A minibinder for Geminicoccus thiamine phosphate synthase

A leucine at the end of a helix marked the site on thiamine phosphate synthase from Geminicoccus. A phenylalanine and a valine followed it in a loop, and charged residues lay nearby.

Target sequence: MSQPDQDQADEGIEDDRLRLIIPLPRDGETAALAPVLAGGRVAALLLPPGVDPTPARLLGQAHGVAVFARDDLQQARALDGLLLTEPERTAEMRAGLPPDKVLGVLCSLDRHEAMEVGEAGADWLLFGRADREPERAIELAAWWTELFVLPCGVTGLIEPSHMATLVSAKIAFALPGPSCWQSADPIRLLSDLDQAVAAADPDAVL

Starting binder, 63 residues: MSEEEKEEEIKRIVELLLELRKYLSKDSEDGTDYGMFRAPKGMSLEEFVRKHFDDLYEYFKKR

Modelled complex:
């Protein structure tokens, strides 16, 4: 009964497709996200500080989506990993985080800082700022992707029109800033981002 | 930097990247890995070093 491997479907398909990371709202409304997660293009949920992780963990388990804590090492040890926003602490956080937990690090738009972060033990890098237009972050992420093994993502005021550039540059993650939750219809906005990822991947089937 | 000096530095960086590959060599479908660096498919190591010379020179200079 079991299918031991689906490699015949995978041999012509790259695993480095663009995925979303979804910031969770501060009020804990996670159940409304299920439709956004259903398409399989979300890699992770980002838990804001001070929020009970249990609803996010259950939602992530139901959809095969990781959950990361932001800047909270103790929460990250109980989740899938950490997003660190203080890049100078990368080596310290790597040492305190079990080796099977994922460490992402938000970098400034400084090429040398990015290299130091990669050397210090990050598993992936994030460029940009949550409340800024992403174009400069995209430029740095594209540069990183051309030179380095570690995957990277961009954060900022991300819109559907950005996704084709991200896919073309082989950037691994898009993390819209949490201001998406202040929009008139946050679930519709996130669903539009998800559909834009699907539309931008030329190898994606409908 | 003179053209001769740059050519010498390119050779040195190539040798340094080859040393990194000896310890961490895993090929991926995306290219050839030299430690934390990845040269894309179809690009020779020398082409990779020339394309990224300024970044690689600065990286290895402080090491």
């Amino acid at each position: 009964m079991s299918q031991p491997d689906q490699d015949q479907a995978d041999e012509g398909i790259e695993d480095d497709r663009l995925r979303l990371i979804i910031p969770l709202p501060r009020d804990g409304e996670t159940a409304a996200l299920a439709p956004v997660l259903a398409g399989g293009r979300v890699a992770a949920l980002l838990l804001p500080p001070g929020v009970d992780p249990t609803p996010a963990r259950l939602l992530g388990q139901a959809h095969g989506v990781a959950v990361f804590a932001r800047d909270d090492l103790q929460q990250a040890r109980a989740l899938d990993g950490l997003l660190l926003t203080e890049p100078e602490r990368t080596a310290e956080m790597r040492a305190g985080l079990p080796p099977d937990k994922v460490l992402g690090v938000l970098c400034s738009l400084d090429r040398h800082e990015a290299m130091e972060v990669g050397e210090a033990g990050a598993d992936w890098l994030l460029f940009g700022r949550a409340d800024r237009e992403p174009e400069r972050a995209i430029e740095l992420a594209a540069w990183w992707t051309e030179l380095f093994v570690l995957p990277c993502g961009v954060t900022g005021l991300i819109e559907p029109s950005h996704m084709a550039t991200l896919v073309s540059a082989k950037i691994a993650f898009a993390l819209p800033g949490p201001s998406c939750w202040q929009s008139a219809d946050p679930i519709r906005l996130l669903s539009d981002l998800d559909q834009a990822v699907a539309a931008a991947d030329p190898d994606a089937v409908l | 930097m003179s053209e001769e000096e740059k050519e010498e530095e390119i050779k040195r960086i190539v040798e340094l990247l080859l040393e990194l590959r000896k310890y961490l060599s895993k090929d991926s479908e995306d290219g050839t890995d030299y430690g934390m660096f990845r040269a894309p498919k179809g690009m020779s190591l020398e082409e990779f070093v020339r394309k990224h010379f300024d970044d690689l020179y600065e990286y290895f200079k402080k090491r």

All structures and binding verdicts here were computed, and no experiment supports them. At the outset, the backbones of binder M36 and R38 hydrogen-bonded to those of target V149 and L147, respectively, while the binder's second helix lay against the target's helices. Each mutant was made from the working design, the best found up to that point, and compared with it.

1. L20R+Y59F changed a first-helix leucine without steady target contact and a second-helix tyrosine that touched target M115 and E119, hydrogen-bonding to the latter. Predicted affinity rose, and this became the working design. F59 kept the packing without the hydrogen bond, R20 found no steady partner, and binder K51 lost its salt bridge to target E146. The hydroxyl seemed dispensable, but the contacts did not explain the gain.

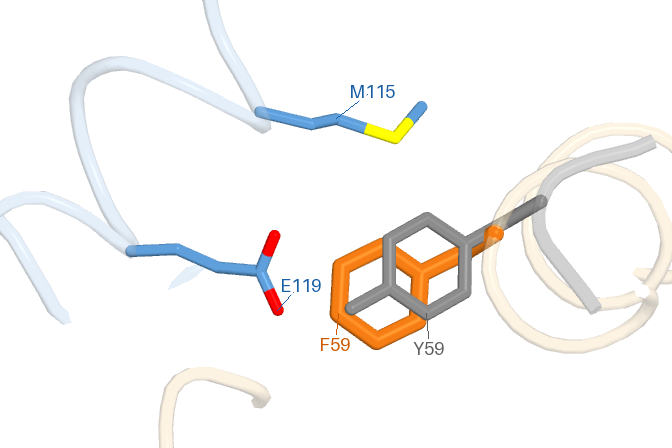
Y59F beside target M115 and E119, with the old side chain gray, the new one orange and target residues blue. In every panel, a dashed line is a polar contact in that particular model; only those that persist from model to model count as bonds in the text.

2. L18E+D30K altered a first-helix leucine with no lasting target contact and a loop aspartate close to target D16. The mutant was a better predicted binder and was kept. K30 formed a salt bridge with D16, so exchanging repulsion for attraction probably helped, although L18E may have contributed.

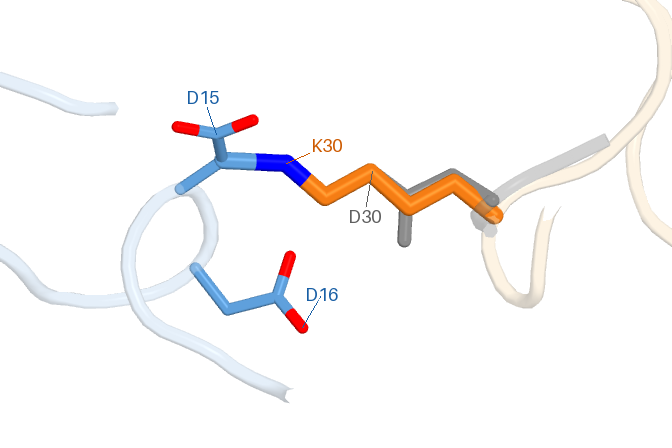
D30K with target D15 and D16.

3. M36L+F48I replaced a loop methionine resting on target G118, E119 and F148, and a second-helix phenylalanine against target L147. Predicted affinity fell sharply, and the pair was dropped. No reliable binding arrangement emerged. The branched replacements may have lacked the reach of the flexible methionine and the flat ring.

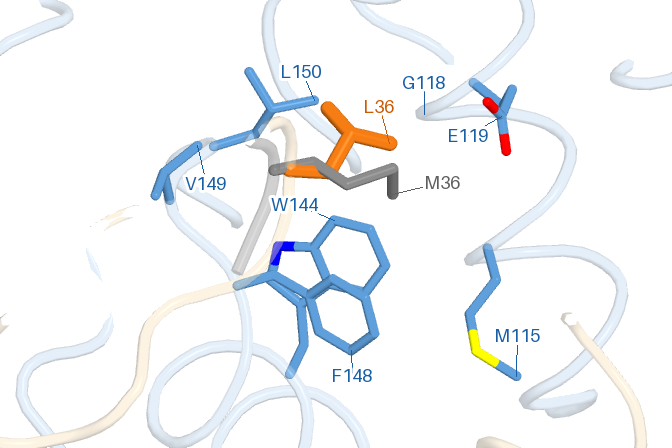
M36L amid target residues including M115, E119 and F148.

4. D33E+F48W enlarged a first-strand residue touching target V149 and the ring on target L147. The pair was predicted to be harmless but of no clear benefit, so the working design stood. Both replacements kept their partners, while binder F37 lost contact with target L147, and binder D55 with target M115.

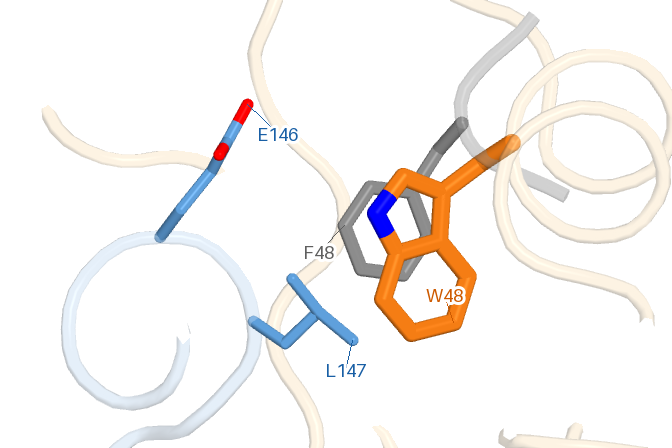
F48W beside target E146 and L147.

5. F37V+F59H exchanged two phenylalanines, one in the second strand against target L147 and F148, the other against target M115 and E119. The mutant was predicted to bind far worse and was discarded. V37 reached only F148, and the salt bridge to target D16 disappeared. H59 kept its neighbours and hydrogen-bonded to E119, which perhaps could not repay the lost nonpolar surface.

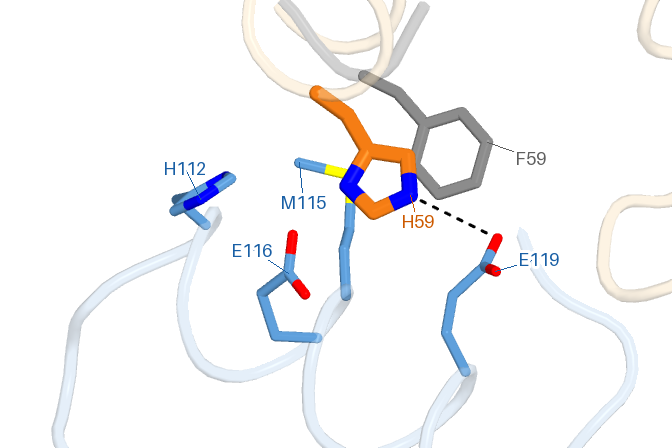
F59H with target H112, M115, E116 and E119.

6. E15K+D33E reversed a first-helix charge that had no steady partner and again lengthened the aspartate on target V149. The combination was predicted to boost binding and was adopted. E33 stayed on V149, and binder M36 reached target M115. Binder R20 now paired with target E119, while binder R63 moved from E119 to target E116. This sharing of acidic partners may have helped, even though binder F37 left target L147.

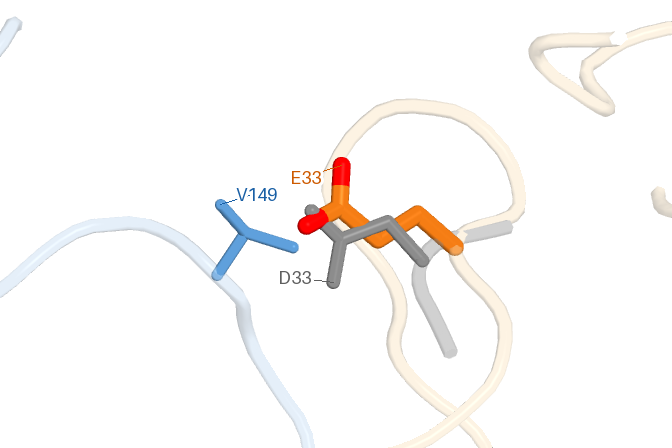
D33E next to target V149.

7. E33H+F37H put histidine at the strand positions touching target V149 and F148, respectively. The result was a much poorer predicted binder and was set aside. It could not be placed on the target with confidence. A smaller, more polar ring may have suited F148 badly, but neither substitution was tested alone.

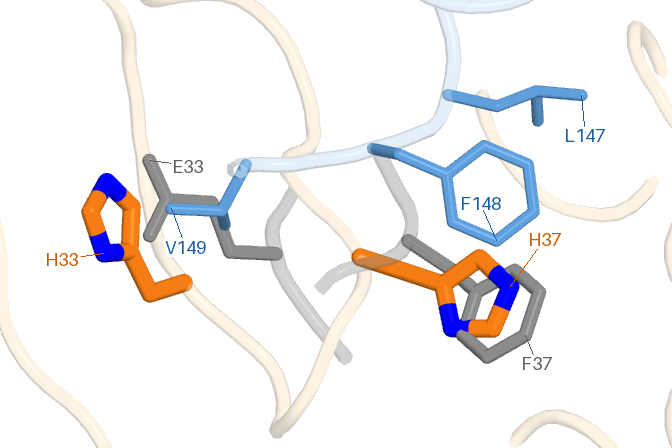
E33H+F37H with target L147, F148 and V149.

8. R38L+D55E changed the second-strand arginine lying on target V149 and a second-helix aspartate that formed a salt bridge with target R111 and a hydrogen bond with target W143. Predicted affinity dropped steeply, and neither was kept. L38 preserved the backbone bond and added contact with target F148. E55 held the salt bridge but lost the hydrogen bond, suggesting that side-chain length mattered, though removing the arginine could also have been costly.

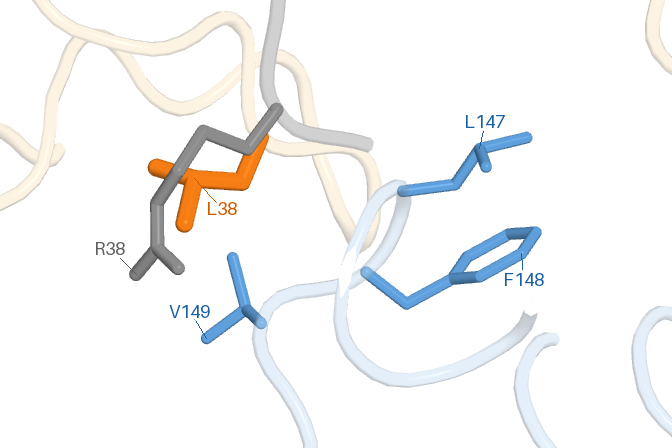
R38L beside target L147, F148 and V149.

9. M36D+R38L replaced the methionine spanning target M115, G118, E119 and F148, along with the arginine on target V149. The pair was predicted to be very harmful and was rejected. Both backbone bonds survived, but D36 made none of the methionine's packing contacts, and binder R20 parted from E119. A short acid was probably ill suited to a partly nonpolar patch beside a glutamate.

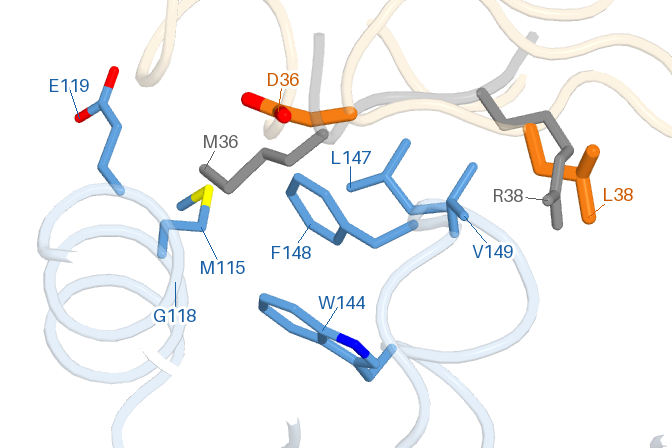
M36D+R38L among target residues including M115, E119, F148 and V149.

10. Y23P+K62N changed two loop residues, neither then in steady contact with the target. The mutant was predicted to bind better and became the working design. The contacts were unchanged and offered no explanation, although proline can restrict a loop's motion.

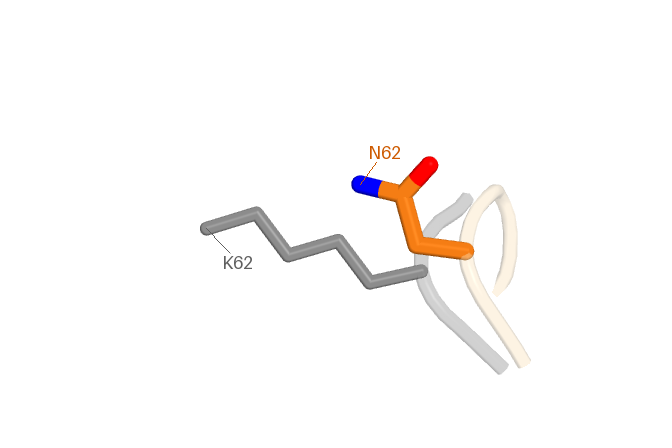
K62N, with no target residue near enough to be drawn.

11. R20L+E33N removed the arginine paired with target E119 and the glutamate on target V149. The substitutions were predicted to diminish binding and were not retained. N33 still touched V149, but L20 had no partner, and binder R63 returned from target E116 to E119. Leaving E116 unpaired was a plausible cost.

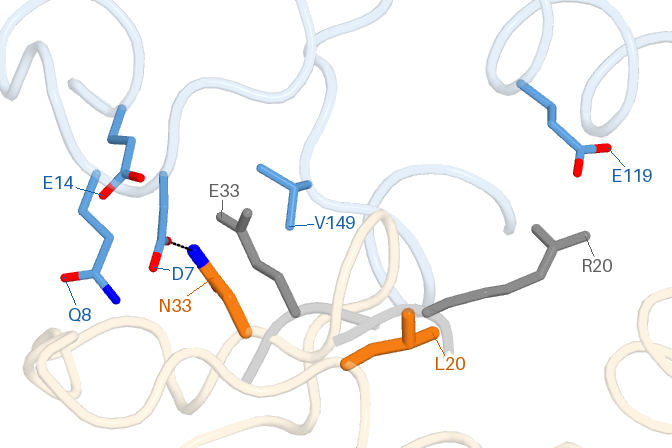
R20L+E33N with target D7, Q8, E14, E119 and V149.

12. R20L+F48Y removed the same partner of target E119 and added a hydroxyl to the ring on target L147. Predicted affinity fell greatly, so the working design stayed as it was. Y48 hydrogen-bonded to the L147 backbone, but binder R63 again left target E116 for E119, and binder K51 lost a salt bridge it had regained with target E146. The lost charge pairs, or the cost of stripping water from the hydroxyl, may have outweighed the new bond.

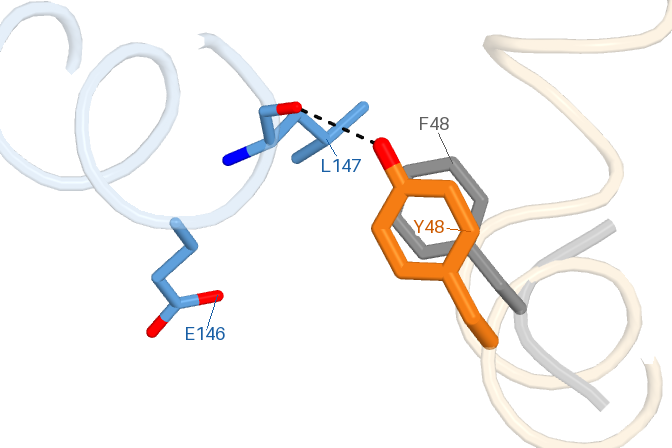
F48Y beside target E146 and L147.

13. M36W+F37Y enlarged adjacent residues that both touched target F148, the methionine also meeting target M115, G118 and E119. This was a far poorer predicted binder and went no further. No dependable model of the complex resulted, possibly because tryptophan was too bulky for the methionine's place.

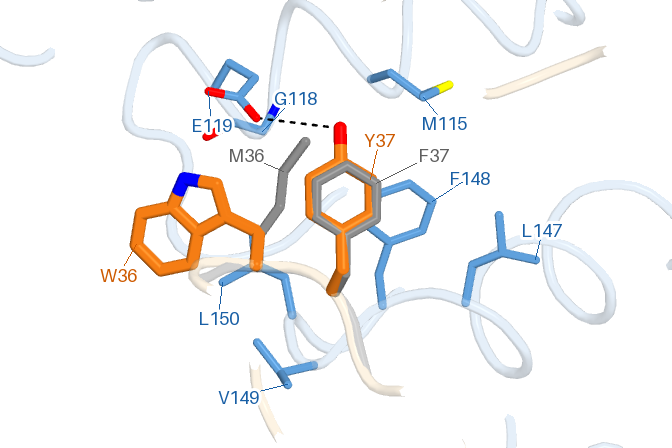
M36W+F37Y near target residues including M115, G118, E119 and F148.

14. R38H+F59H replaced the arginine on target V149 and the phenylalanine on target M115 and E119. The pair was predicted to diminish binding greatly and was dropped. H38 added contact with target F148, and H59 a hydrogen bond to E119, so the contacts did not account for the decline. Largely uncharged histidine may have been a poor stand-in for arginine near an acidic target surface.

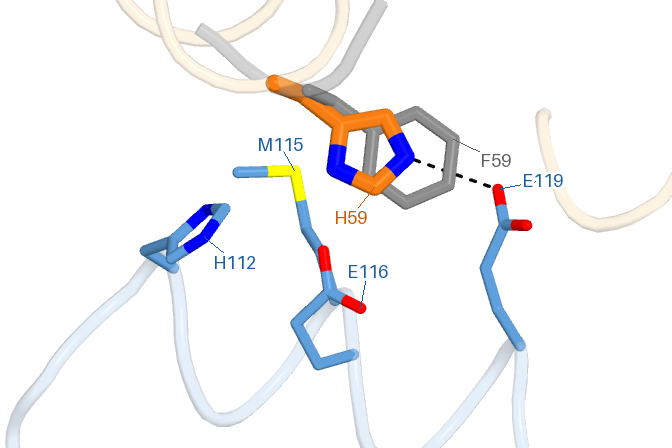
F59H with target H112, M115, E116 and E119.

15. R20Y+M36K exchanged the arginine paired with target E119 and the methionine spanning target M115, G118, E119 and F148. The mutant was predicted to bind much worse and was discarded. Y20 made no lasting contact, while K36 kept its backbone bond but lay only against E119. Lysine's length apparently did not make up for methionine's nonpolar character, though lost salt bridges could also explain the result.

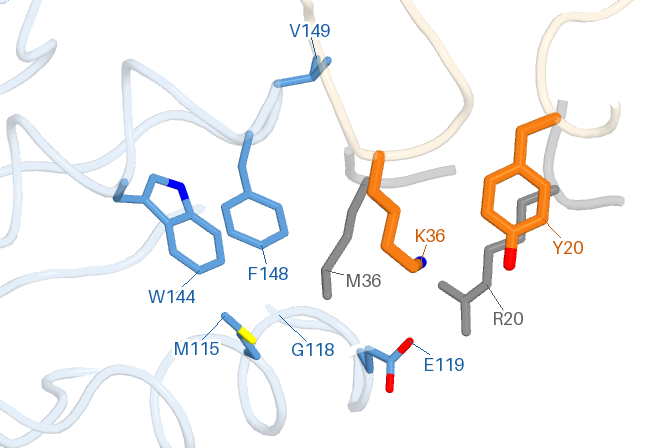
R20Y+M36K among target residues including M115, E119 and F148.

16. L24T+F48W changed a loop leucine without steady target contact and again enlarged the ring on target L147. The pair was predicted to be helpful and was carried forward. W48 remained on L147, and T24 gained no partner. The broader ring may have covered the leucine better, but F48W had brought no gain alongside D33E in mutant 4, so L24T or the intervening changes may have mattered.

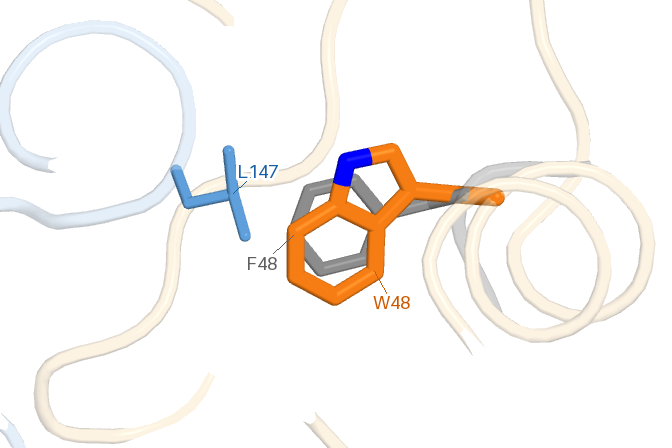
F48W next to target L147.

17. R38N+D55F replaced the arginine on target V149 and the aspartate bonded to target R111 and W143. Predicted affinity fell a long way, and the mutant was rejected. N38 kept the arginine's contacts. F55 lay against target W143, L147 and F148 but made neither polar bond, and the salt bridges to target E116 and E119 vanished. Extra packing seemingly could not replace those interactions.

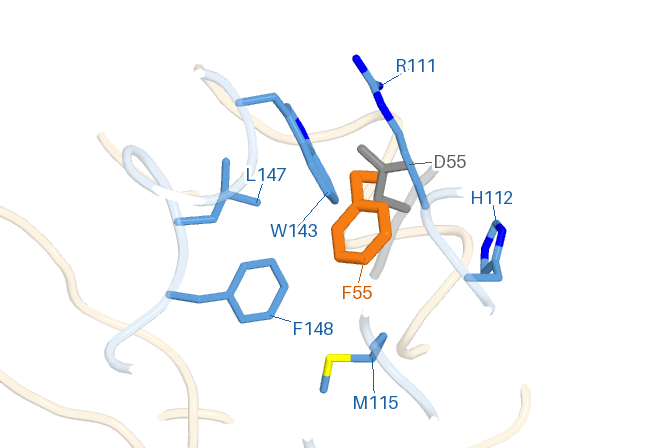
D55F among target residues including R111, W143, L147 and F148.

Mutant 16 was the best design overall and a far better predicted binder than the start, with a confidently modelled interface. It carried E15K+L18E+L20R+Y23P+L24T+D30K+D33E+F48W+Y59F+K62N.

Final sequence: MSEEEKEEEIKRIVKLLEERRKPTSKDSEKGTEYGMFRAPKGMSLEEWVRKHFDDLYEFFKNR

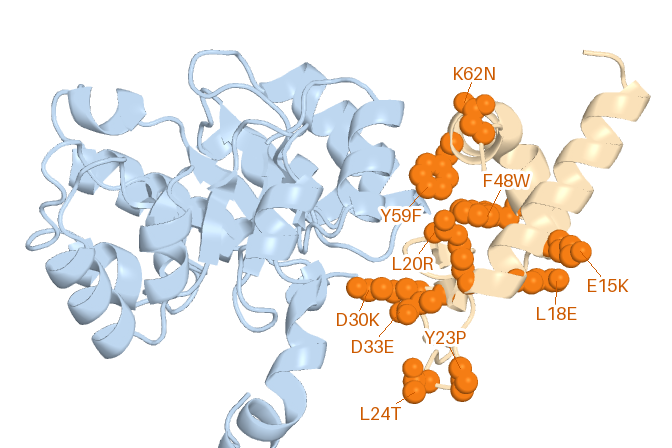
The final complex, with the target pale blue, the binder pale orange and side chains differing from the start as orange spheres.

The predictions favored a binder that paired its backbone with target V149 and L147 through positions 36 and 38 and covered the nonpolar surface nearby. That meant flexible M36 across target M115, G118 and F148, F37 on F148, tryptophan or phenylalanine at 48 on L147, and F59 on M115. Arginine was preferred at 38, although its contacts did not show why. Around this centre, complementary charges were favored: binder R20, K30, K51 and R63 faced target E119, D16, E146 and E116, respectively, and the short binder D55 engaged both target R111 and W143.

Because substitutions came in pairs, these individual preferences remained inferences. The predictions argued against branched, charged or bulky replacements at 36, smaller or more polar residues at 37, isoleucine or tyrosine at 48, histidine at 59, and the loss of R20, R38 or D55. A new hydrogen bond or packing contact was not in itself a sign of better predicted binding.